# Reading an antibody interface with an iron-only hydrogenase system regulator

The target is an iron-only hydrogenase system regulator from Bacillota, possibly a single domain of it, and the binder is an antibody Fv.

Target sequence: MAQGIFVVGILVDDRANHGPEVQSVLTRFGSTILSRNGIPDPTRSRGIITVTMQSEREDSEKLAAELQGIEGVRARVIHLGDALN

Starting design: VH: QVQLVESGPGLVQPSQSLSITCTVSGFLLKFYSIHWVRQSPGKGLEWLGVIKRKGKTHYNAAFISRLSITKDNSKSQVFFKMNSLQPNDTAVYYCDRFLKGFNALAYWGQGTLVTVSA VL: DVLMTQSPLSLPVSLGDQASISCRSSQTLLHSDGNTYLEWYLQKPGQSPKLLIYKASNRFYGVPDRFSGSGSGTDFTLKISRVEAEDLGVYYCFQTVTDRGTFGGGTKLEIK

A model of the two together, with the target as the first chain:
């Protein structure tokens, strides 16, 4: 399959407690991640992370599944387009 | 790639202890609870116990007097020990990675068959 | 501990049929956090069990949409809209509302 461009939006509740696990997951997918942006919300102890990746769709879905496997973490995947079409 | 691999003795004599090692890869053990489940012909799937990410354990009440689960995060290993085995303990033993966000046993090892001679 | 009762014990089907498997718990599986902690697993012959449904009605990654979970409180159902050969095996419900999980007795889906 041709590779695609995906954005994965990530909301991390209780960032102090769950942030390290989120980082561990993102590190495991680092070879496919083009950019990462994080915005803290310290008044609610949350984190907002967006990740842009170039990968097969299956890899973006695996990332989202691992992230959603973390307590207090929600993740959504948006397919922006094909990388080489 | 997430993997869990059970390594056990295969054959055990009655009254002896069973030791199984679950070796994990593709994730950091310190972040996850690991559950143990067995499957015997007579009882299907049977939950045995859990070691939680910080080391607290809970055991099935029927096994609590003879079951111990420990781990070593630095070795990526979970250790299952069950004493006083009898023939009806013959089963396939699994270790499972629990994902709290799903509240479910999302990843299973391949299992290891343990036979207790009659 | 929470007792989990599945029915039927064996469910013979023809390929393409709809199938329905029941699971009943001895106490509510609704947790104080608002989630219902009931799961469904499939064990195909010769394989480890695989997660199908979590939190009563959510399909896990890679699970076909012909599988659906429903129910609340103490009564739960797994439906397969069009049975395929790869769906054959034993289905287990499982509760994780407490720290001591409990499996149902299993339902064998088999060709009649």
């Amino acid at each position: 399959m041709a590779q695609g461009i995906f954005v994965v939006g990530i909301l991390v509740d209780d960032r102090a407690n769950h942030g390290p696990e989120v980082q561990s997951v993102l590190t495991r997918f680092g070879s496919t991640i083009l950019s990462r942006n994080g915005i803290p919300d310290p008044t609610r102890s949350r984190g907002i992370i967006t990740v842009t990746m170039q990968s097969e769709r299956e890899d973006s879905e695996k990332l989202a599944a691992e992230l959603q496997g973390i307590e207090g973490v929600r993740a959504r995947v948006i397919h922006l387009g094909d990388a080489l079409n | 790639q997430v993997q869990l691999v059970e390594s056990g003795p295969g054959l055990v004599q009655p009254s002896q202890s069973l030791s199984i090692t679950c070796t994990v890869s593709g994730f950091l053990l310190k972040f996850y609870s690991i559950h143990w489940v067995r499957q015997s012909p007579g009882k299907g799937l049977e939950w045995l116990g859990v070691i939680k990410r910080k080391g607290k354990t809970h055991y099935n009440a029927a096994f609590i007097s003879r079951l111990s689960i420990t781990k070593d995060n630095s070795k990526s290993q979970v250790f299952f020990k069950m004493n006083s085995l009898q023939p009806n303990d013959t089963a396939v033993y699994y270790c499972d990675r629990f994902l709290k966000g799903f509240n479910a046993l999302a990843y299973w090892g391949q299992g290891t068959l343990v036979t207790v001679s009659a | 501990d929470v007792l989990m009762t599945q029915s039927p014990l064996s469910l013979p089907v023809s390929l393409g049929d709809q199938a329905s498997i029941s699971c009943r718990s001895s106490q509510t599986l609704l947790h104080s956090d608002g989630n219902t902690y009931l799961e469904w697993y499939l064990q195909k012959p010769g394989q480890s069990p695989k997660l199908l449904i979590y939190k009563a009605s959510n399909r896990f990654y890679g699970v076909p949409d012909r599988f659906s979970g429903s129910g609340s409180g103490t009564d739960f159902t797994l439906k397969i809209s069009r049975v395929e050969a790869e769906d054959l095996g034993v289905y287990y419900c499982f509760q994780t509302v407490t720290d001591r999980g409990t499996f149902g007795g299993g339902t064998k889906l088999e060709i009649k």

Binder residues carry the prefix VH or VL, and numbering runs sequentially along each chain, following no antibody scheme. Every structure and outcome here is a computed prediction, with no laboratory measurement behind it.

The starting design sits across two helical stretches of the target. On the first, VH Phe31 rests against Pro20, Glu21 and Ser24, VH Arg53 forms a salt bridge with Glu21, and the backbone of VH Gly26 hydrogen-bonds to Arg28.

CDR-H3 covers the second stretch. VH Leu99 and VH Phe102 gather around the target's Gly69, which makes backbone hydrogen bonds with VH Lys100 and VH Gly101. VH Arg97 pairs with the target's Glu66 while lying near the like charge of Arg28, and VH Tyr107 also hydrogen-bonds to Glu66. VL Tyr61 leans on the target's Glu61 and Ala65.

Each mutant is built on and compared with the template, meaning the best design so far.

## 1. VH Gly101 to Ala

Swapping VH Gly101 to Ala in CDR-H3 is expected to reduce affinity sharply. In the template, this glycine bonds backbone to backbone with the target's Gly69, whereas the mutant has no reliable placement on the target. Alanine keeps the same backbone bonding groups, so the likely trouble is that its methyl crowds a close approach or disfavors a loop shape that glycine allows. The template stays.

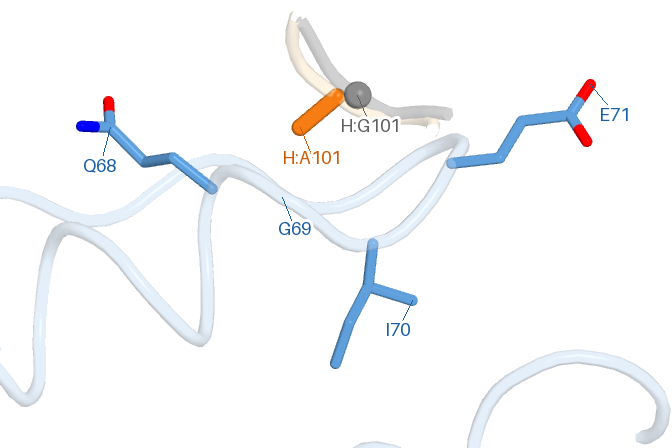
VH Gly101 to Ala overlaid on the template's pose, with the old residue gray, the new one orange and the target's Gln68, Gly69, Ile70 and Glu71 blue. Dashes in these pictures mark polar contacts in a single prediction; some don't hold up in repeat predictions, and the text doesn't count them.

## 2. VH Phe102 to Tyr

For VH Phe102 to Tyr, the predicted effect is positive. Phenylalanine at this CDR-H3 position lies against the target's Ala65, Gln68 and Gly69. Tyrosine keeps that packing and adds a hydrogen bond to the backbone of Ala65. The gain plausibly comes from giving a well-seated ring a hydroxyl with a partner in reach. This mutant becomes the template.

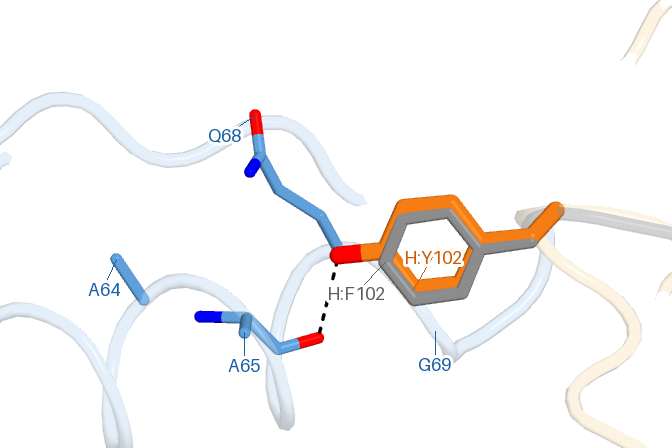
VH Phe102 to Tyr beside the target's Ala64, Ala65, Gln68 and Gly69.

## 3. VH Tyr32 to Asn and VL Tyr61 to Gln

Together, VH Tyr32 to Asn and VL Tyr61 to Gln have a strongly negative predicted effect. VH Tyr32, in CDR-H1, touches and hydrogen-bonds to the target's Glu21, while VL Tyr61, in CDR-L2, covers Glu61 and Ala65. The mutant's pose is too uncertain to assign contacts. Amides can hydrogen-bond but lack a ring's broad surface, so lost packing may be responsible, though neither swap can be singled out. Both are dropped.

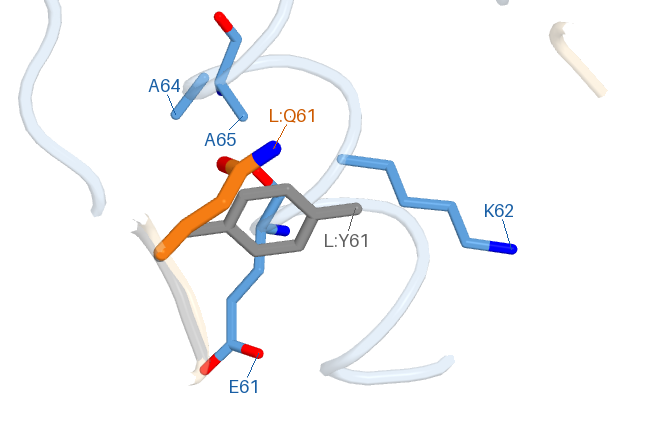
VL Tyr61 to Gln overlaid on the template's pose, near the target's Glu61, Lys62, Ala64 and Ala65.

## 4. VL Asp99 to Thr

Changing VL Asp99 to Thr leaves predicted affinity about the same. Neither residue at this CDR-L3 position makes lasting contact with the target, so the lost negative charge apparently matters little. The template keeps aspartate.

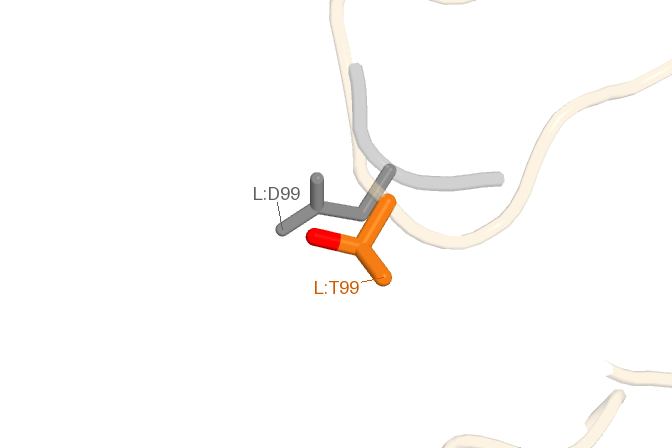
VL Asp99 to Thr, with no target residue near enough to draw.

## 5. VH Phe31 to Met and VH Gly101 to His

Combining VH Phe31 to Met with VH Gly101 to His is expected to reduce affinity greatly. The template's ring covers the target's Pro20, Glu21 and Ser24, and its glycine bonds to Gly69, but the mutant finds no dependable pose. Since even alanine is poorly tolerated at VH position 101, histidine could account for the whole loss. That leaves methionine at VH position 31 unjudged, and neither swap is kept.

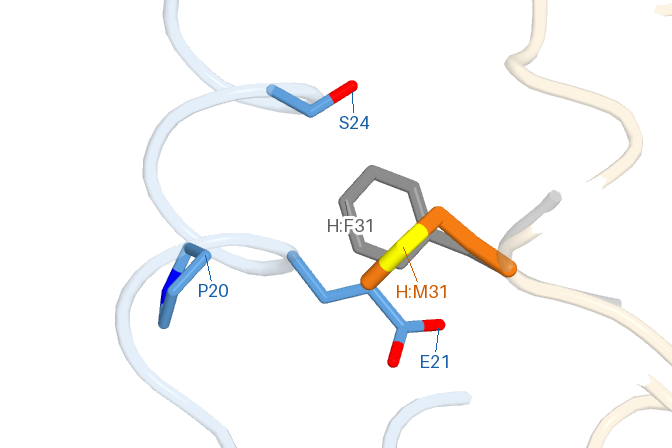
VH Phe31 to Met overlaid on the template's pose, by the target's Pro20, Glu21 and Ser24.

## 6. VH Phe27 to Asp and VH Tyr102 to Thr

The predicted effect of VH Phe27 to Asp with VH Tyr102 to Thr is large and negative. VH Phe27 only grazes the target's Arg28, whereas VH Tyr102 lies across Ala65, Gln68 and Gly69 and bonds to the Ala65 backbone. No trustworthy pose emerges for the mutant. Threonine has a hydroxyl but probably lacks the reach to replace tyrosine, and a charge in place of VH Phe27 might unsettle CDR-H1. The template is unchanged.

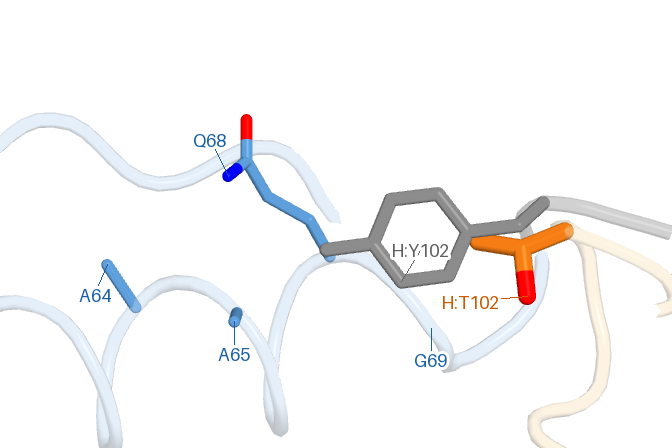
VH Tyr102 to Thr with the target's Ala64, Ala65, Gln68 and Gly69.

## 7. VH Leu28 to Pro and VH Tyr32 to Ala

The CDR-H1 swaps VH Leu28 to Pro and VH Tyr32 to Ala are together expected to enhance affinity. Leucine brushes the target's Ser24, and proline brushes both Ser24 and Arg28. Alanine gives up the tyrosine's packing and hydrogen bond with Glu21.

These contacts do not explain the gain. Proline may steady the loop, but neither swap is tested alone. VH Tyr32 is evidently dispensable in this setting, which shifts some suspicion in mutant 3 toward the loss of VL Tyr61. Both swaps enter the template.

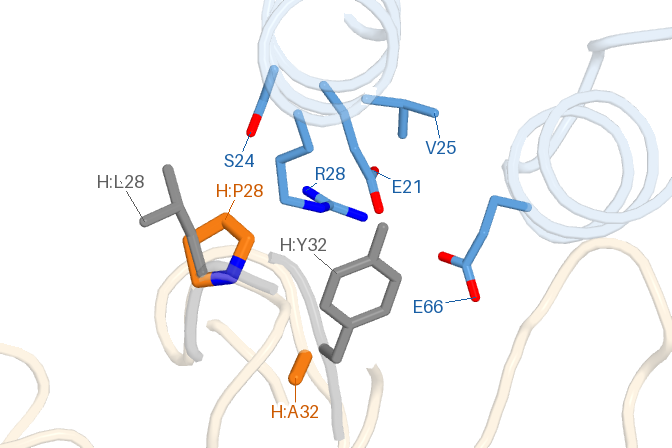
VH Leu28 to Pro and VH Tyr32 to Ala near the target's Glu21, Ser24, Val25, Arg28 and Glu66.

## 8. VH Lys100 to Asn

VH Lys100 to Asn is expected to reduce affinity. The backbone hydrogen bond to the target's Gly69 survives, but the packing against Glu71, in the loop after the helix, disappears. Lysine's length and positive charge probably suit that acidic neighbor better than a short, neutral amide does. Lysine stays.

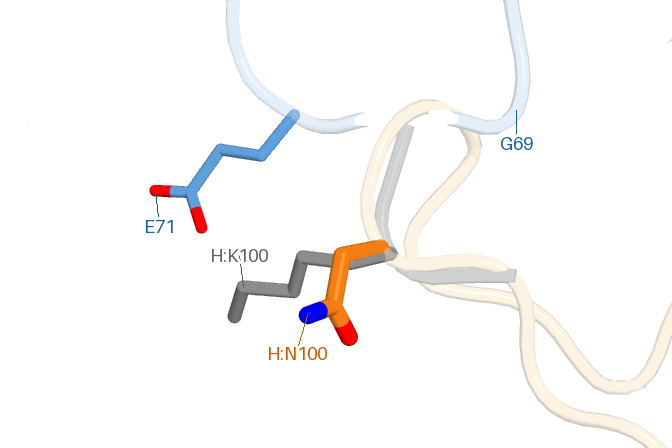
VH Lys100 to Asn beside the target's Gly69 and Glu71.

## 9. VH Gly26 to Tyr and VH Leu99 to Tyr

With VH Gly26 to Tyr and VH Leu99 to Tyr, the predicted effect is strongly negative. VH Tyr26 preserves the backbone bond to the target's Arg28, and VH Tyr99 still touches Gly69 while adding a hydrogen bond to Glu66. However, VH Arg97 moves away from Arg28 and trades its salt bridge with Glu66 for one with Glu21.

The added bulk may be rearranging the interface, although either tyrosine could be the cause. A new hydrogen bond does not guarantee a better design, and the template stays.

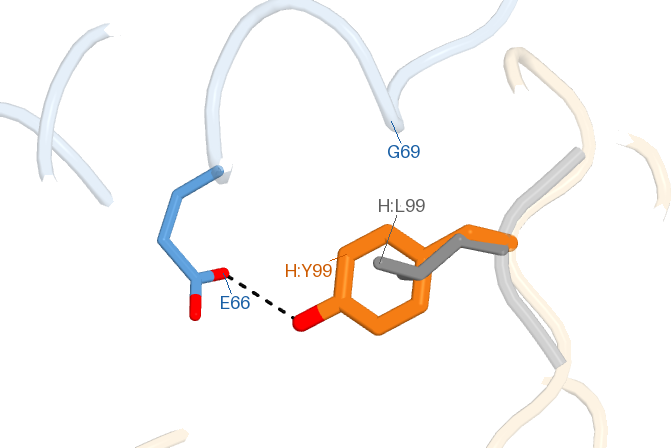
VH Leu99 to Tyr next to the target's Glu66 and Gly69.

## 10. VH Gly101 to Ala and VH Tyr102 to Met

A steep drop in affinity is predicted for VH Gly101 to Ala plus VH Tyr102 to Met. The template's residues bond to the backbones of the target's Gly69 and Ala65, respectively, while the mutant cannot be placed with confidence. Methionine lacks tyrosine's ring and hydroxyl, but the alanine swap is already damaging alone, so methionine's share is unknown. Neither is retained.

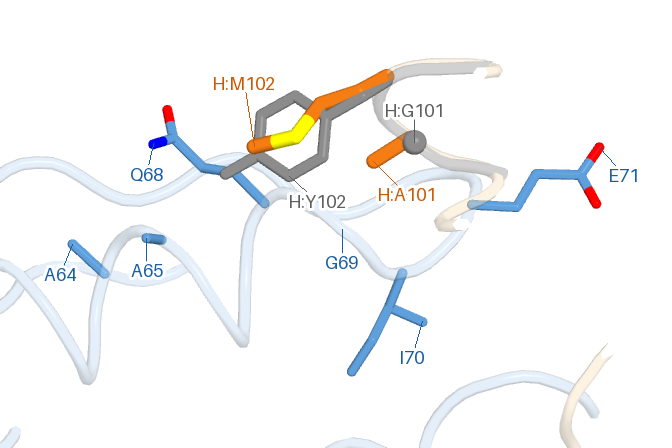
VH Gly101 to Ala and VH Tyr102 to Met overlaid on the template's pose, with the target's Ala64, Ala65 and Gln68 through Glu71.

## 11. VL Gly101 to Leu

For VL Gly101 to Leu, the predicted effect is essentially neutral. Unlike its VH namesake, this CDR-L3 glycine has no steady contact with the target, and leucine gains none. There seems to be room for a side chain but nothing on the target for it to grip. The template keeps glycine.

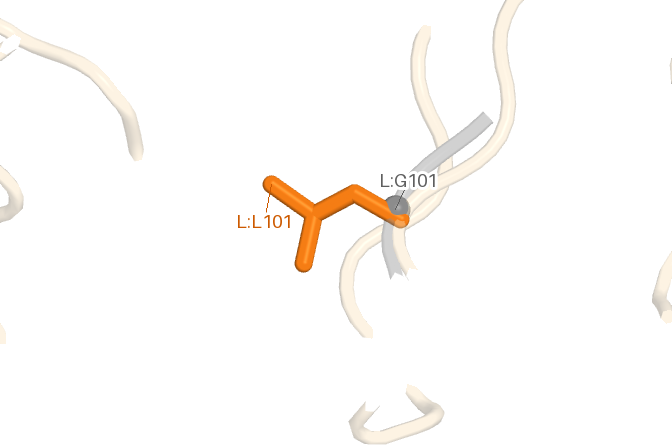
VL Gly101 to Leu, with no target residue close enough to show.

## 12. VH Phe27 to Leu and VH Leu99 to Asn

Pairing VH Phe27 to Leu with VH Leu99 to Asn is expected to reduce affinity severely. In the template, the phenylalanine skims the target's Arg28 and the leucine rests on Gly69; the mutant has no convincing pose. Polar asparagine may cover Gly69 poorly. Alternatively, VH Phe27 may support its own loop, since both mutants that replace it fare badly. Both swaps are discarded.

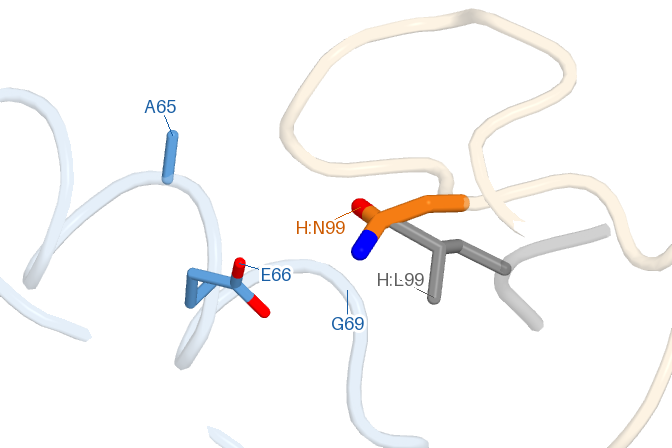
VH Leu99 to Asn near the target's Ala65, Glu66 and Gly69.

## 13. VH Gly26 to Glu and VH Leu99 to Met

The predicted effect is positive when VH Gly26 to Glu accompanies VH Leu99 to Met. Glutamate keeps the backbone bond to the target's Arg28, and methionine extends the packing from Gly69 to Glu66, while VH Tyr107 loses its hydrogen bond to Glu66.

A flexible, nonpolar chain may fit this surface better than branched leucine. Glutamate might also complement Arg28's charge, although no salt bridge appears. The credit cannot be divided, and both swaps join the template.

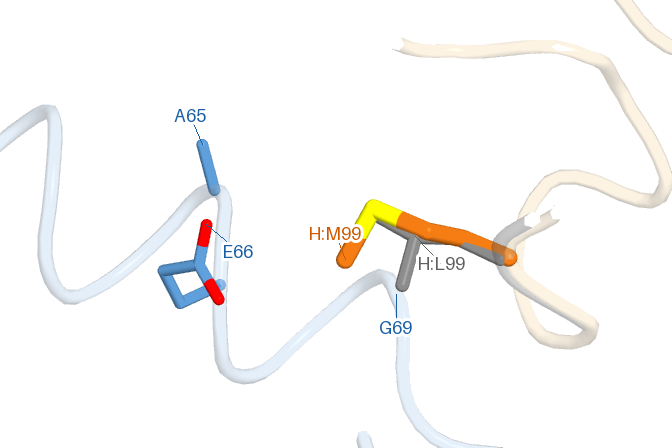
VH Leu99 to Met alongside the target's Ala65, Glu66 and Gly69.

## 14. VH Arg53 to Lys and VL Asp99 to Thr

Little change in affinity is expected from VH Arg53 to Lys with VL Asp99 to Thr. Lysine loses the salt bridge from CDR-H2 to the target's Glu21, and VL position 99 remains out of contact. The bridge may contribute little, perhaps because water competes well for surface charges. The template stands.

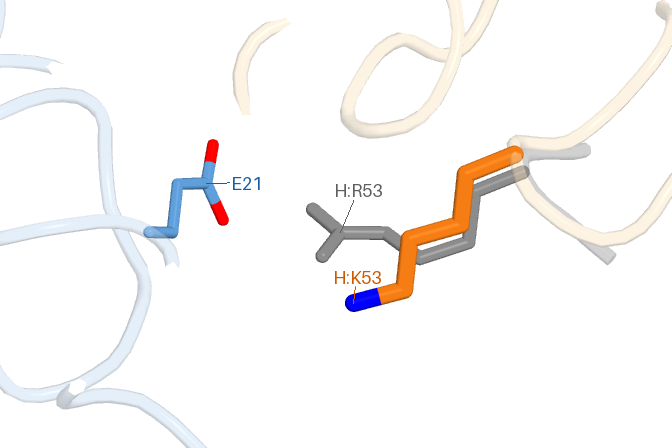
VH Arg53 to Lys with the target's Glu21.

## 15. VL Asp33 to Asn

Predicted affinity holds roughly level after VL Asp33 to Asn. This CDR-L1 position has no persistent target contact with either residue, which probably explains why neutralizing it matters so little. The swap is not carried forward.

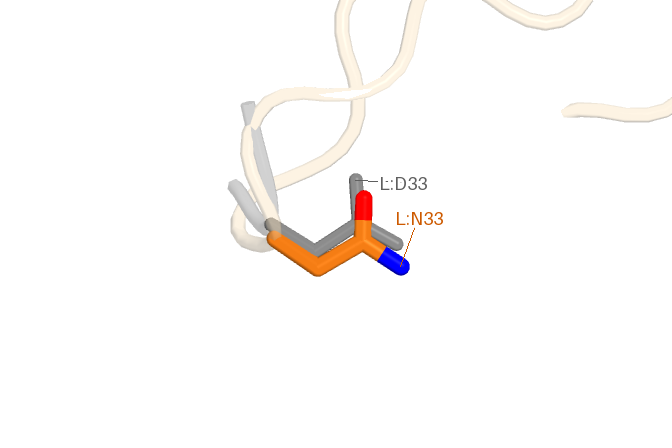
VL Asp33 to Asn, with no target residue within drawing range.

## 16. VH Arg53 to Lys and VL Asp33 to Asn

VH Arg53 to Lys combined with VL Asp33 to Asn has no clear predicted effect. The salt bridge to the target's Glu21 again vanishes, and the VL residue stays uninvolved. Because the VL swap is neutral alone, this strengthens the inference that the bridge is optional. The template remains as it is.

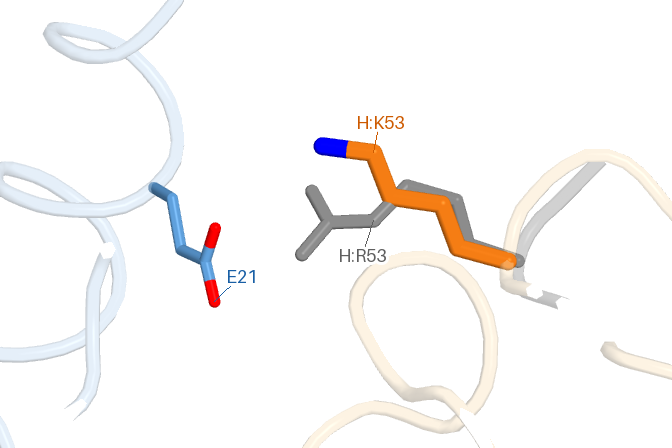
VH Arg53 to Lys beside the target's Glu21.

## 17. VH Lys30 to Glu

Reversing a charge with VH Lys30 to Glu is expected to leave affinity much as it is. Although this CDR-H1 position neighbors VH Phe31, neither lysine nor glutamate steadily engages the target. Lysine is retained.

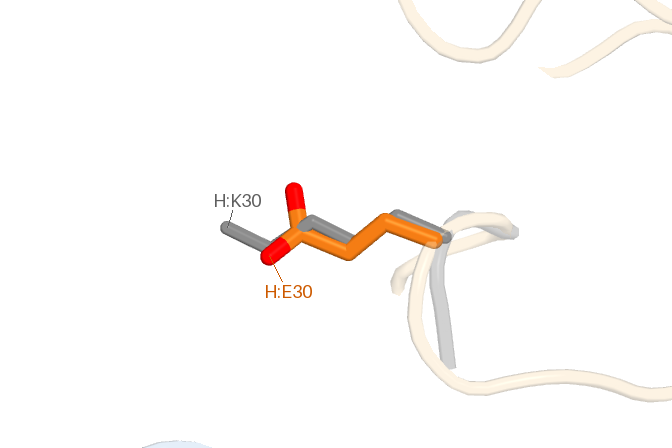
VH Lys30 to Glu, with no target residue nearby to draw.

## The resulting design

The best design overall is mutant 13, which carries VH Gly26 to Glu, Leu28 to Pro, Tyr32 to Ala, Leu99 to Met and Phe102 to Tyr. It is predicted to bind far better than the starting design, and its interface is modelled with confidence.

Final design: VH: QVQLVESGPGLVQPSQSLSITCTVSEFPLKFASIHWVRQSPGKGLEWLGVIKRKGKTHYNAAFISRLSITKDNSKSQVFFKMNSLQPNDTAVYYCDRFMKGYNALAYWGQGTLVTVSA VL: DVLMTQSPLSLPVSLGDQASISCRSSQTLLHSDGNTYLEWYLQKPGQSPKLLIYKASNRFYGVPDRFSGSGSGTDFTLKISRVEAEDLGVYYCFQTVTDRGTFGGGTKLEIK

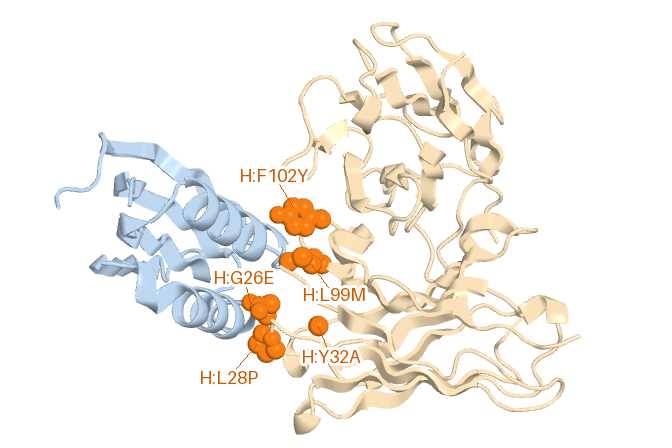
The whole final complex, with the target pale blue, the binder pale orange and side chains that differ from the start as orange spheres.

## What this target wants from a binder

The predictions favor a close fit of CDR-H3 around the target's Gly69. The clearest preferences are glycine at VH position 101, lysine over asparagine at 100 to reach Glu71, and tyrosine over phenylalanine at 102 to bond with the Ala65 backbone. Flexible, nonpolar methionine at VH position 99 appears to suit Glu66 and Gly69, though it is tested only alongside VH Glu26.

Around that core, the best design keeps VH Arg97 paired with Glu66, VH Phe31 against Pro20, Glu21 and Ser24, and VL Tyr61 against Glu61, Lys62 and Ala65. VH position 26 holds Arg28 through its backbone, and VH Pro28 and VH Ala32 are favored as a pair. The Glu21 contacts of VH Tyr32 and VH Arg53 appear dispensable, and swaps at positions out of contact change little.

Above all, the predictions argue against adding a side chain at VH position 101. With less certainty, because the swaps come in pairs, they also discourage tyrosine or asparagine at VH position 99 and removing the rings of VH Phe27, VH Tyr102 or VL Tyr61.